Changing an antibody against arsenate reductase, residue by residue

The target is arsenate reductase from Psittacicella.

Target sequence: MTESITVYGIKTCTTVRLHIKVLKEQGFNVDFHDYLSQGVDKDKFTQALQDLGWDQVINLRARNFATLGAEAKEYFKQLAQTKNHEFDEKGFALVQEQPRIIKRPLVERNGHFQLN

Starting antibody Fv, heavy chain (HC) then light chain (LC), each numbered sequentially: VH: DVQLQESGPSLVKPSQTLSLTCSVTGDSISSGFWSWIRKFPGNRLEYMGYVYIGDITFYNPSLKSRISITRDTSKNQYYLDLNSVTTEDTATYYCANAEGDYWGQGTLVTVSA VL: DIVLTQSPATLSVTPGNSVSLSCRASQSIEDPLHWYQQKSHESPRLLIKYADHRESGIPSRFRGRGRGTRFRLSINSVETEDFGMYFCQQVKKLPFTFGGGTKLEIK

Predicted complex (target, then binder):
């Protein structure tokens, strides 16, 4: 049976395209979730936080992170600094507004997110 | 400010194992896939293989199963082992990230008796 | 393996003139083709990824184009810093092979 992996990101991101290609070449059945067209699913994002934490899920070095307002940037830095793994309503709302700040890609295997 | 740096011996004898380390700073090697590439005399580049999430690997069949690529995420390092080397394995060895936008400086390894 | 054939092997040019470097794939690869520059005693530098996506910090005089089996790297108004080796790499199918290179040198 072919093992399935779900890749989360943005369809046009060259890093995401390369990861999908590599996984398919290795024989995985790759499902792709595009945040821009499909949105950020609350249940899956909560699982990603539980598995990885805010410090691993948010790309604090992204250009789109740098363009956030000062209050939002500080809020995410606090979540990351404390290595918080808990769902946070305010953080999630900000992520839904700018999903480009999520690390790309996130990779889910067997119902759990892995550092990629 | 991602940086990669190769380290290891510059001279290896035929039939021995060539072992190199790539040390990565500025990013976690748990993220993405990490490659070894070599450049032969005469400017020919060869993609050797990679290590990826869950220790998934690819090895170029041209290396006839002599190659092993492993990683230690706690040290943020990944490694190349090339067994049973010959003089034809003399090359500059590079580590590089998945996108190819970060490369180490390269290390010349000479295989000679 | 997908073979990439680069031509010409050597291209001599006077600074200020424009050049075009060719990379031909042995089978269709759509667009996952990268271009690198390598100067003497340096590591390869990624210029273009996915045929036409110029990397951050790369001068606009470098432009990539192509799809399928035929790819080109153009350098408008070559500068003295541009001399060196240029390699293409395909990332369609493992192993991710490189072309044999084109040496860009002063005429």
């Amino acid at each position: 049976m072919t093992e399935s992996i779900t890749v989360y990101g943005i369809k046009t991101c060259t890093t995401v395209r390369l990861h999908i290609k590599v996984l398919k070449e290795q024989g995985f059945n790759v499902d792709f979730h595009d945040y821009l067209s499909q949105g950020v699913d609350k249940d899956k994002f909560t699982q990603a936080l539980q598995d990885l934490g805010w410090d691993q899920v948010i790309n604090l070095r992204a250009r789109n992170f740098a363009t956030l307002g000062a209050e939002a940037k500080e809020y995410f830095k606090q979540l990351a600094q404390t290595k918080n793994h808990e769902f946070d309503e305010k953080g999630f709302a900000l992520v839904q507004e700018q999903p480009r700040i999520i690390k790309r890609p996130l990779v889910e295997r067997n119902g759990h997110f892995q550092l990629n | 400010d991602v940086q990669l740096q190769e380290s290891g011996p510059s001279l290896v004898k035929p039939s021995q194992t060539l072992s190199l380390t790539c040390s990565v700073t500025g990013d976690s090697i748990s993220s993405g896939f990490w490659s070894w590439i070599r450049k032969f005399p005469g400017n020919r580049l060869e993609y050797m293989g990679y290590v990826y999430i869950g220790d998934i690997t690819f090895y170029n069949p041209s290396l006839k199963s002599r190659i092993s690529i492993t990683r230690d995420t706690s040290k943020n390092q990944y490694y190349l082992d090339l067994n049973s080397v010959t003089t034809e394995d003399t090359a500059t060895y590079y580590c590089a990230n998945a996108e190819g936008d970060y490369w180490g400086q390269g290390t010349l390894v000479t295989v000679s008796a | 393996d997908i073979v990439l054939t680069q031509s010409p092997a050597t291209l001599s040019v006077t600074p200020g003139n424009s050049v075009s470097l060719s990379c031909r794939a042995s089978q269709s690869i759509e667009d996952p083709l990268h271009w690198y520059q390598q100067k003497s005693h340096e590591s390869p530098r990624l210029l273009i990824k996915y045929a036409d996506h110029r990397e951050s910090g790369i001068p606009s005089r470098f432009r990539g184009r192509g799809r399928g089996t035929r790819f080109r790297l153009s350098i408008n108004s070559v500068e003295t810093e541009d001399f060196g080796m240029y390699f293409c790499q395909q990332v369609k199918k493992l192993p991710f092979t490189f072309g044999g290179g084109t040496k860009l040198e002063i005429k």

Every structure and every binding effect below is computed, not measured, so even the plausible ones remain predictions.

1. If we put isoleucine in place of HC Phe33, serine in place of HC Tyr52, glycine in place of LC Asp31 and arginine in place of LC Pro32, do we lose affinity? In the starting design, Phe33 (CDR-H1) packs against target Leu18 and Val22. Tyr52 (CDR-H2) hydrogen-bonds to His19 and covers His19 and Leu23. In CDR-L1, Asp31 forms a salt bridge with Arg17 and Pro32 rests on Lys21.
Prediction: Yes, affinity falls. The model finds no pose it trusts, so there are no new contacts to read. A likely factor is charge: the light chain loses an acid beside Arg17 and gains a base beside Lys21. The starting design remains the current lead.

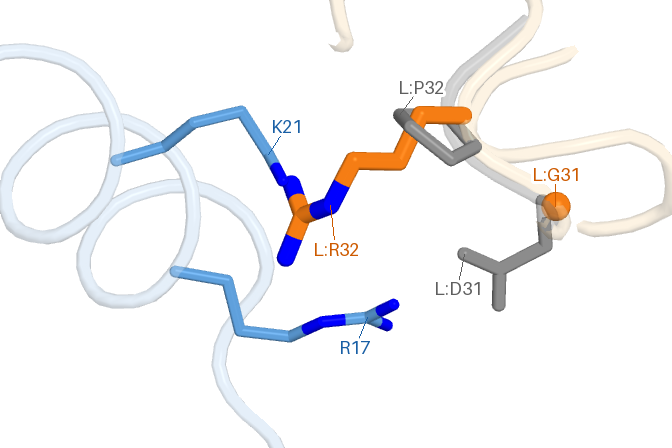
Arginine in place of LC Pro32 and glycine in place of LC Asp31 near target Arg17 and Lys21, laid onto the earlier pose, with old side chains gray, new ones orange and target residues blue. These views use one predicted model apiece and draw its polar contacts as dashes; the discussion ignores those that don't recur across predictions.

2. For the variant with isoleucine in place of HC Tyr50 and glutamine in place of LC Leu94, indicate the direction of any change in binding to the target. Tyr50 (CDR-H2) packs against Val22 and hydrogen-bonds to Gln26, while Leu94 (CDR-L3) lies against Glu25.
Prediction: Downward; binding deteriorates. Again no reliable pose emerges. Isoleucine cannot replace the tyrosine's hydrogen bond to Gln26, which may be part of the reason. The current lead is unchanged.

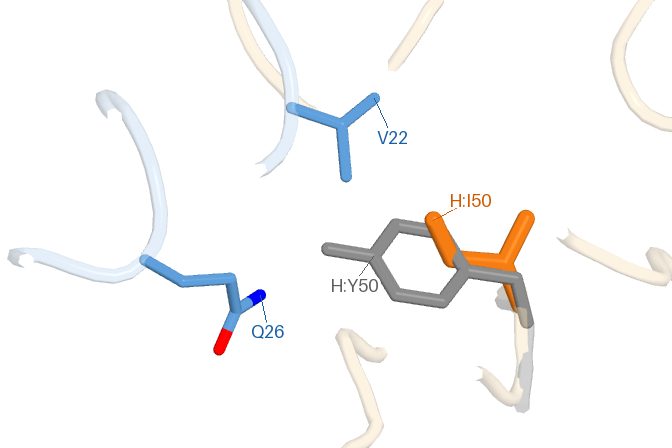
Isoleucine in place of HC Tyr50, laid onto the earlier pose, near target Val22 and Gln26.

3. We would like to know whether the variant with tyrosine in place of LC Lys92 and asparagine in place of LC Leu94 should be considered a downgrade from the current lead. Both positions are in CDR-L3. Lys92 sits close to target Lys21, a base facing a base, and Leu94 packs against Glu25.
Prediction: No, an upgrade. Tyr92 now packs against Lys21 and hydrogen-bonds to it through its backbone, while Asn94 only grazes Glu25. Elsewhere, HC Asp1 gains a salt bridge with Arg61, and the LC Tyr50 side chain a hydrogen bond to the backbone of Thr14. Relief of the repulsion at Lys21 probably helps, though the two changes are not separated. This variant becomes the current lead.

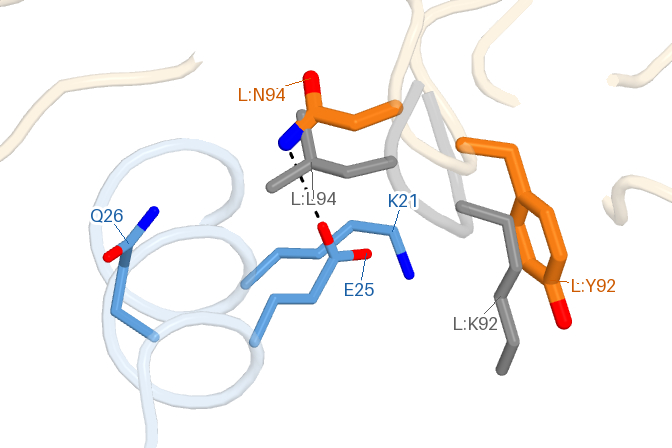
Tyrosine in place of LC Lys92 and asparagine in place of LC Leu94, near target Lys21, Glu25 and Gln26.

4. In what direction, if any, would leucine in place of HC Asp27, glutamate in place of LC Asp31 and methionine in place of LC Tyr50 move binding to the target? Asp27 (CDR-H1) lightly touches Arg61 and Lys103. Asp31 holds its salt bridge with Arg17. Tyr50 (CDR-L2) packs against Thr14 and Arg17 and hydrogen-bonds to the backbone of Thr14.
Prediction: Downward. The modelled pose is too uncertain to show what the new side chains do. One plausible cost is the loss of a negative charge at HC 27, near two target bases. The current lead stays in place.

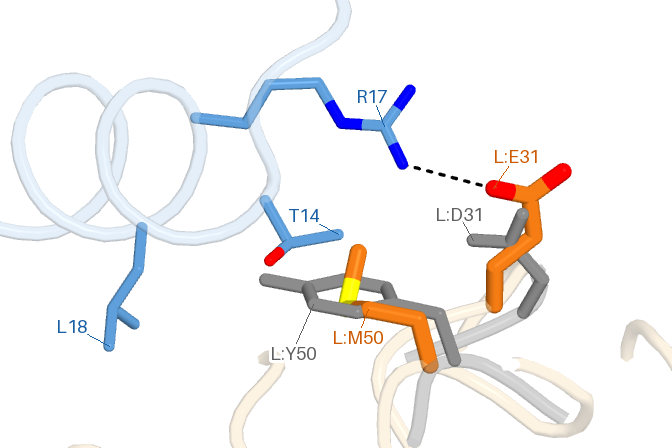
Methionine in place of LC Tyr50 and glutamate in place of LC Asp31, near target Thr14, Arg17 and Leu18.

5. If we put serine in place of HC Glu99 and tryptophan in place of LC Tyr50, do we lose affinity? Glu99 (CDR-H3) packs against Thr15, and Tyr50 makes the Thr14 and Arg17 contacts just described.
Prediction: No, affinity is kept, at about the same level. Ser99 makes only slight contact with Leu18, and the HC Asp1 salt bridge with Arg61 disappears. Trp50 still covers Thr14 and Arg17 and adds Leu18. Keeping a large aromatic at LC 50 may offset what is lost. With no gain, the current lead is retained.

6. For the variant with threonine in place of HC Tyr52, serine in place of HC Ala98 and tryptophan in place of LC Asp31, indicate the direction of any change in binding to the target. Tyr52 packs against His19 and Leu23, Ala98 (CDR-H3) brushes Leu18, and Asp31 pairs with Arg17.
Prediction: Downward; binding deteriorates by a large margin. No dependable pose is available. Threonine is far smaller than tyrosine and probably cannot cover His19 and Leu23, but the three changes arrive together. The current lead holds.

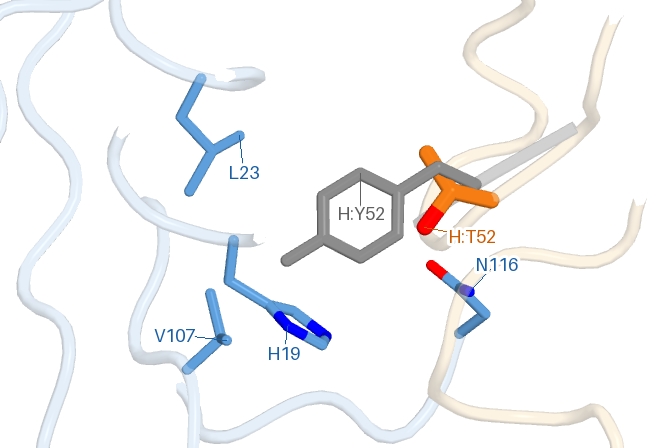
Threonine in place of HC Tyr52, laid onto the earlier pose, near target His19, Leu23, Val107 and Asn116.

7. We would like to know whether the variant with aspartate in place of HC Gly32, arginine in place of HC Tyr50 and tyrosine in place of LC Val91 should be considered a downgrade from the current lead. Gly32 (CDR-H1) just reaches His19, Tyr50 packs against Val22, and Val91 (CDR-L3) lightly touches Leu18 and Lys21.
Prediction: No, essentially a lateral move. The pose shifts. Asp32 hydrogen-bonds to Thr15, Arg50 only skims Leu18, and Tyr91 packs against Thr14. HC Glu99 gains contacts with Cys13 and the Thr14 backbone, and HC Tyr52 trades Leu23 for Val22. HC Asp1 loses Arg61 and HC Ile53 loses Val107. Gains and losses seem to offset each other. The current lead is kept.

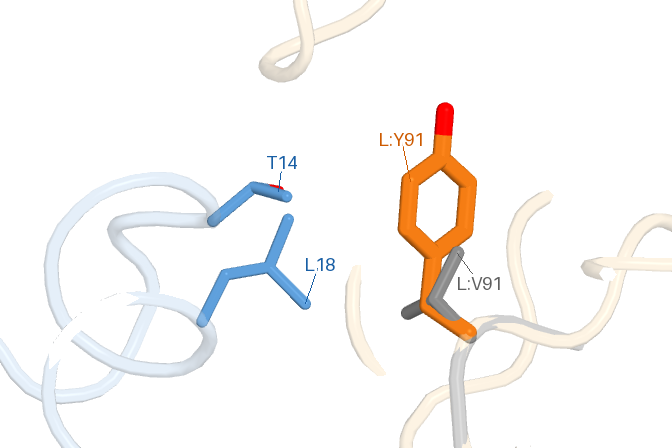
Tyrosine in place of LC Val91, with the old binder laid onto the new pose, near target Thr14 and Leu18.

8. In what direction, if any, would glycine in place of HC Ala98, glutamate in place of LC Pro32, arginine in place of LC Lys93 and leucine in place of LC Asn94 move binding to the target? Ala98 brushes Leu18, Pro32 has no lasting contact, Lys93 (CDR-L3) skims Lys21 and Glu25, and Asn94 skims Glu25.
Prediction: Upward, and by a large margin. Glu32 forms salt bridges with Arg17 and Lys21. Leu94 packs against Glu25 and hydrogen-bonds to it through its backbone. Gly98 and Arg93 still make only slight contacts. HC Tyr52 gains Val22, while LC Tyr50 loses its bond to Thr14 and LC Tyr92 its packing on Lys21. An acid facing two bases is the most natural explanation, but no single change can be credited. This variant is the new current lead.

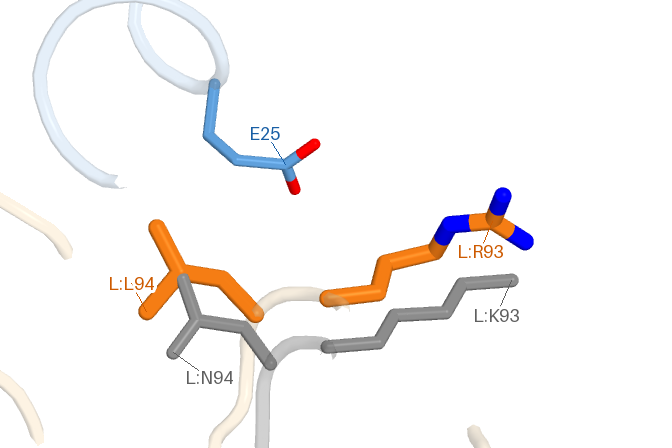
Leucine in place of LC Asn94 and arginine in place of LC Lys93, near target Glu25.

9. If we put phenylalanine in place of HC Ser31, glycine in place of HC Phe33, lysine in place of LC Glu32 and isoleucine in place of LC Lys49, do we lose affinity? Ser31 (CDR-H1) lightly touches Lys103. Phe33 packs against Leu18, His19 and Val22. Glu32 bridges Arg17 and Lys21, and Lys49 (framework) grazes Thr14 and Thr15.
Prediction: Yes, affinity falls steeply. The model offers no pose worth interpreting. Lysine at LC 32 swaps attraction to Arg17 and Lys21 for repulsion, a likely contributor. The current lead carries on.

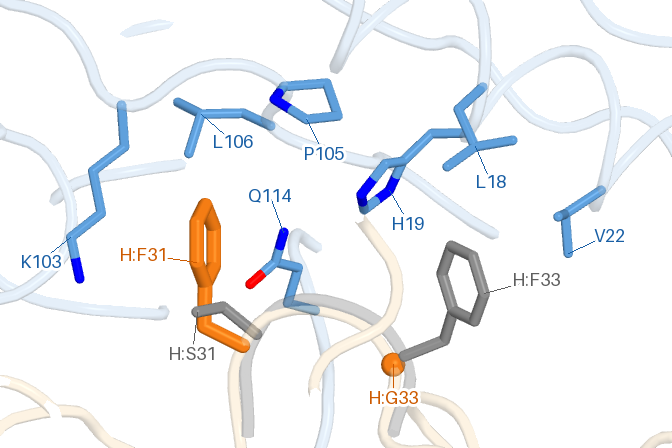
Phenylalanine in place of HC Ser31 and glycine in place of HC Phe33, laid onto the earlier pose, near target Leu18, His19, Val22 and Lys103.

10. For the variant with serine in place of HC Phe58, tyrosine in place of LC Lys49, leucine in place of LC Tyr50 and tryptophan in place of LC Tyr92, indicate the direction of any change in binding to the target. Phe58 (CDR-H2) skims Gln26, and Lys49 grazes Thr14 and Thr15. Tyr50 packs against Thr14 and Arg17 and hydrogen-bonds to the Leu18 backbone. Tyr92 makes a backbone hydrogen bond to Lys21.
Prediction: Downward; binding deteriorates sharply. The pose shifts. Ser58 has no steady contact, Tyr49 and Leu50 both reach Thr12, and Trp92 keeps the Lys21 bond. HC Tyr50 loses Gln26, HC Tyr52 loses Leu23, and HC Ile53 swaps Val107 for Asn116. Other contacts appear, so the contact list does not fully explain so large a drop. The current lead is untouched.

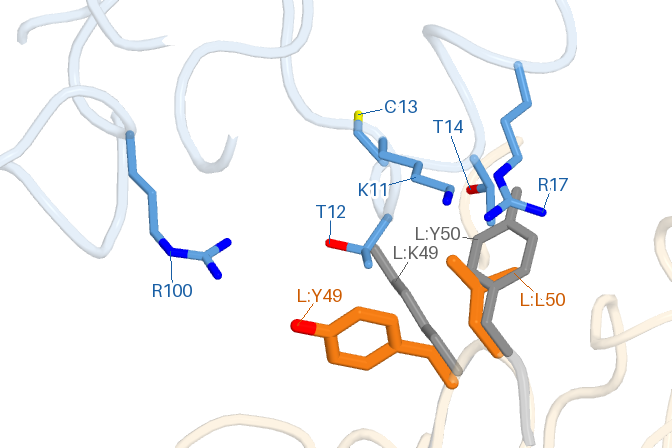
Leucine in place of LC Tyr50 and tyrosine in place of LC Lys49, with the old binder laid onto the new pose, near target Thr12, Thr14 and Arg17.

11. We would like to know whether the variant with methionine in place of HC Ile56, aspartate in place of LC Tyr50 and glutamate in place of LC Leu94 should be considered a downgrade from the current lead. Ile56 (CDR-H2) packs against Gln26 and Phe28, Tyr50 against Thr14 and Arg17, and Leu94 against Glu25.
Prediction: Yes, a severe downgrade. In a shifted pose, Met56 moves to Val22, Asp50 pairs with Arg17, and Glu94 pairs with Lys21. HC Glu99 also gains hydrogen bonds to Thr15. However, HC Tyr50 loses Gln26, and HC Ile53 loses Val107 and Gln114. The new salt bridges probably do not repay the lost packing. The current lead survives.

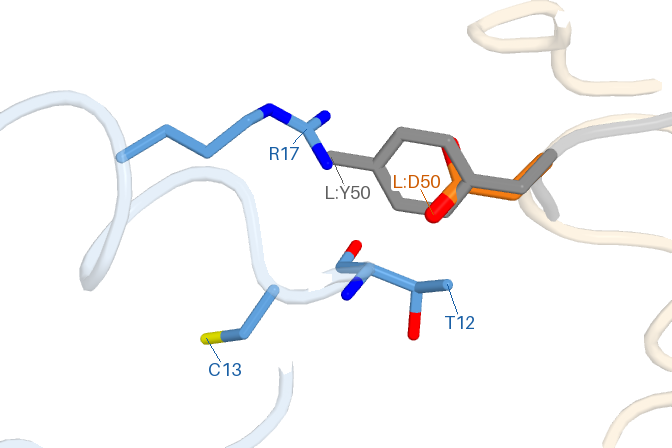
Aspartate in place of LC Tyr50, with the old binder laid onto the new pose, near target Thr12, Cys13 and Arg17.

12. In what direction, if any, would glycine in place of HC Ser30, tryptophan in place of HC Phe33, leucine in place of LC Glu32 and glutamate in place of LC Tyr50 move binding to the target? Ser30 (CDR-H1) lightly touches Gln114. Phe33, Glu32 and Tyr50 make the contacts already described.
Prediction: Downward, by a large margin. Trp33 covers His19 and Val22 and hydrogen-bonds to His19, but no longer packs against Leu18. Gly30 skims Leu115 and Asn116. Leu32 packs against Lys21, and Glu50 pairs with Arg17. HC Ile56 loses Gln26, and LC Leu94 its backbone bond to Glu25. Leucine at LC 32 cannot pair with the two bases, which may matter. The current lead remains.

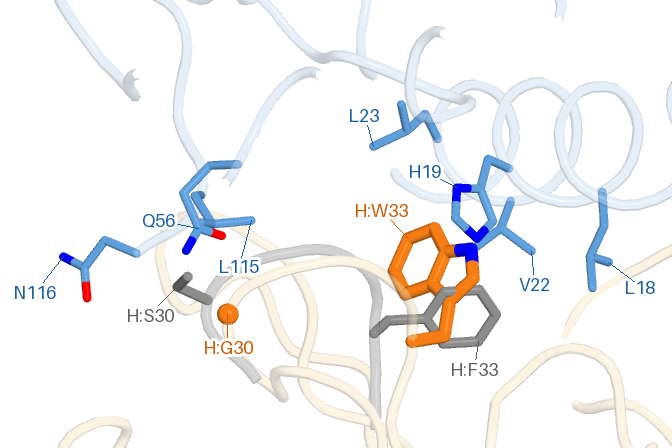
Tryptophan in place of HC Phe33 and glycine in place of HC Ser30, near target Leu18, His19, Val22 and Asn116.

13. If we put phenylalanine in place of HC Tyr52 and lysine in place of LC Tyr92, do we lose affinity? Tyr52 hydrogen-bonds to His19 and packs against His19, Val22 and Leu23. Tyr92 bonds to Lys21 through its backbone.
Prediction: Yes, affinity falls. Phe52 keeps all the packing but loses the hydrogen bond. Lys92 keeps its backbone bond but sets a positive charge beside Lys21. HC Glu99 also loses His19, and LC Glu32 loses Arg17. The missing polar contact and the returning repulsion are both plausible causes, and this variant cannot separate them. The current lead stands.

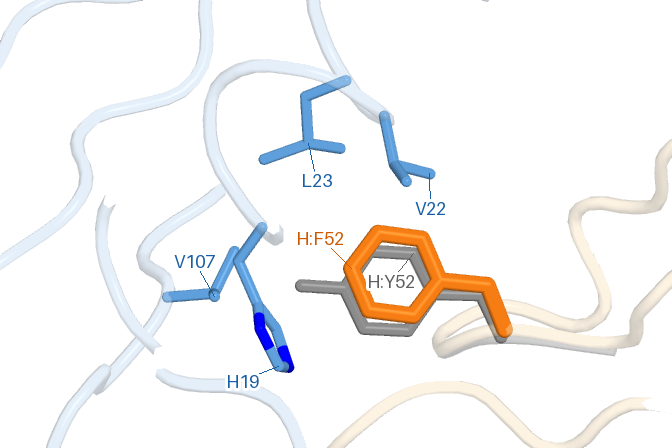
Phenylalanine in place of HC Tyr52, near target His19, Val22, Leu23 and Val107.

14. For the variant with aspartate in place of HC Gly32, leucine in place of HC Ile56 and aspartate in place of HC Glu99, indicate the direction of any change in binding to the target. Gly32 skims His19, Ile56 packs against Gln26 and Phe28, and Glu99 packs against Thr15 and hydrogen-bonds to His19.
Prediction: Upward; binding improves. Asp32 hydrogen-bonds to His19, Leu56 keeps the same neighbors, and Asp99 packs against Thr15 and hydrogen-bonds to it. HC Asp27 gains a salt bridge with Arg61. The added polar contacts likely help, though their shares are unknown. This variant takes over as the current lead.

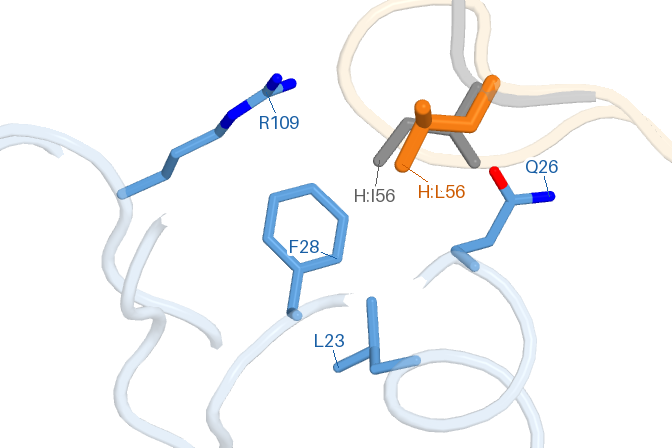
Leucine in place of HC Ile56, near target Leu23, Gln26, Phe28 and Arg109.

15. We would like to know whether the variant with tryptophan in place of HC Phe33 and lysine in place of HC Tyr52 should be considered a downgrade from the current lead. Phe33 packs against Leu18, His19 and Val22. Tyr52 hydrogen-bonds to His19 and covers His19, Val22 and Leu23.
Prediction: Yes, a major downgrade. The pose cannot be trusted in detail. A charged, non-aromatic lysine is probably a poor cover for Val22 and Leu23. The current lead does not change.

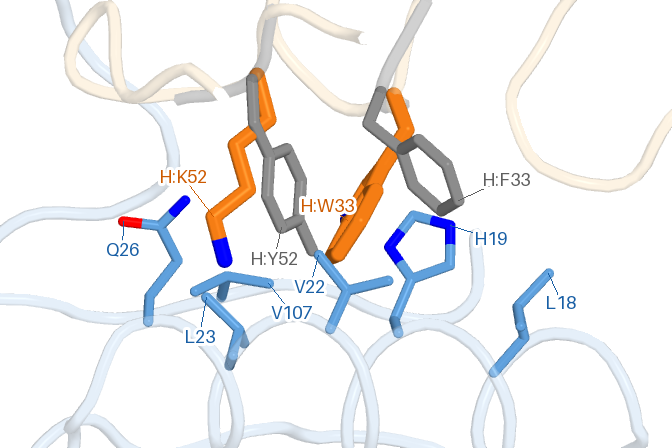
Tryptophan in place of HC Phe33 and lysine in place of HC Tyr52, laid onto the earlier pose, near target Leu18, His19, Val22 and Leu23.

16. In what direction, if any, would tyrosine in place of HC Ser28, arginine in place of HC Thr57 and histidine in place of LC Leu94 move binding to the target? Ser28 (CDR-H1) hydrogen-bonds to Gln56, Thr57 (CDR-H2) bonds to Gln26 through its backbone, and Leu94 packs against Glu25.
Prediction: Downward, and steeply. The antibody settles in a different pose: Tyr28 packs against Arg61, Arg57 has no steady contact, and His94 only brushes Leu18. Two small heavy-chain residues become bulky, which may disturb the original fit. The current lead is kept.

17. If we put glycine in place of HC Asp32, tyrosine in place of HC Ile53, isoleucine in place of HC Leu56 and lysine in place of LC Tyr92, do we lose affinity? Asp32 hydrogen-bonds to His19, Ile53 (CDR-H2) packs against Val107 and Gln114, Leu56 covers Gln26 and Phe28, and Tyr92 bonds to Lys21 through its backbone.
Prediction: Yes, affinity falls heavily. The pose shifts. Gly32 grazes Thr15 and Asn116, Tyr53 packs against Asn116, Ile56 just reaches Gln26, and Lys92 keeps its backbone bond. HC Tyr50 loses Val22 and Gln26. Tyrosine may be too large to take isoleucine's place beside Val107. The current lead persists.

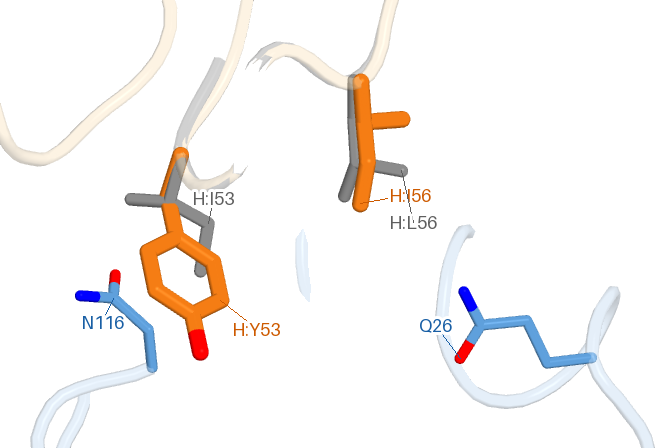
Tyrosine in place of HC Ile53 and isoleucine in place of HC Leu56, with the old binder laid onto the new pose, near target Gln26 and Asn116.

18. For the variant with valine in place of HC Ile53 and proline in place of LC Glu32, indicate the direction of any change in binding to the target. Ile53 packs against Val107 and Gln114, and Glu32 bridges Arg17 and Lys21.
Prediction: Downward; binding deteriorates. Val53 keeps Gln114 and picks up Asn116 but loses Val107, and Pro32 has no steady contact. Losing the acid opposite two bases is a likely cause, with the smaller side chain at HC 53 a possible second. The current lead is not replaced.

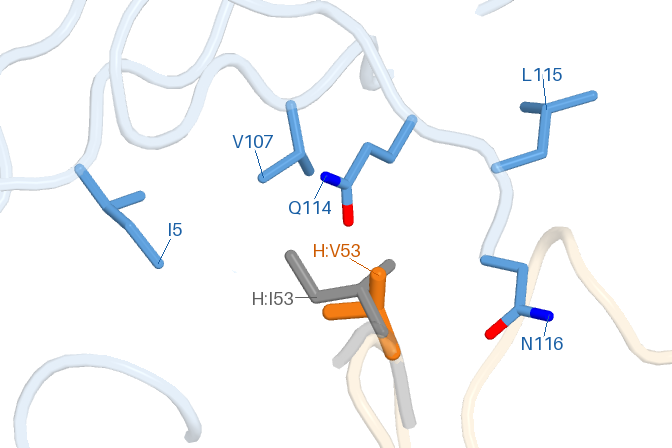
Valine in place of HC Ile53, near target Val107, Gln114, Leu115 and Asn116.

The overall best is therefore the variant from paragraph 14, predicted to bind far better than the starting design. Whether it binds in reality is unknown.

Final design, HC then LC: VH: DVQLQESGPSLVKPSQTLSLTCSVTGDSISSDFWSWIRKFPGNRLEYMGYVYIGDLTFYNPSLKSRISITRDTSKNQYYLDLNSVTTEDTATYYCANGDGDYWGQGTLVTVSA VL: DIVLTQSPATLSVTPGNSVSLSCRASQSIEDELHWYQQKSHESPRLLIKYADHRESGIPSRFRGRGRGTRFRLSINSVETEDFGMYFCQQVYRLPFTFGGGTKLEIK

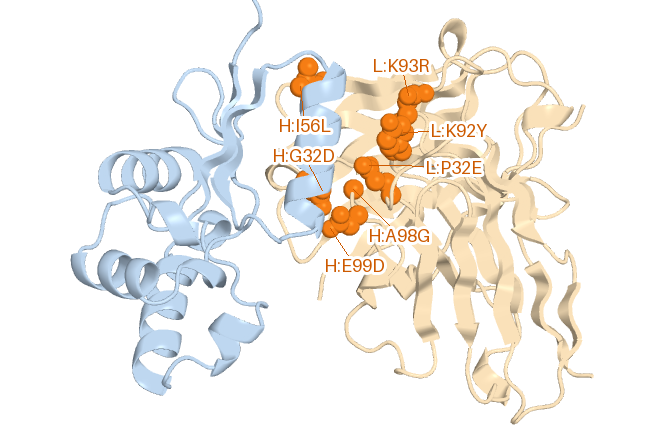
The whole final complex, target pale blue and binder pale orange, with the side chains that differ from the start as orange spheres.

What this target wants from a binder

The predictions favor an aromatic heavy-chain center over Leu18, His19, Val22 and Leu23. Phe33 is best left alone, since isoleucine, glycine and tryptophan there all appear only in losing variants. Tyr52 seems to need both its ring and its hydrogen bond to His19: serine, threonine, lysine and even phenylalanine accompany losses. Around it, HC 53 favors isoleucine over valine or tyrosine, and HC 56 accepts isoleucine or leucine.

The light chain faces Arg17 and Lys21, so acids suit it. Asp31 and Glu32 are favored, while arginine, lysine, leucine and proline at LC 32 all sit in weaker variants. Acids are not welcome everywhere, though. At LC 50, aspartate and glutamate pair with Arg17 yet come with large predicted losses, whereas tyrosine does well and tryptophan holds level. At LC 92, tyrosine looks better than lysine, which sits too near Lys21. At LC 94, leucine against Glu25 is the safest choice.

Aspartate at HC 32 and HC 99 adds polar contacts with His19 and Thr15. Most changes were tried in groups, so these are leanings, not proofs. The predictions advise against placing bases near Lys21, shrinking the central aromatics, or trading packing for an isolated salt bridge.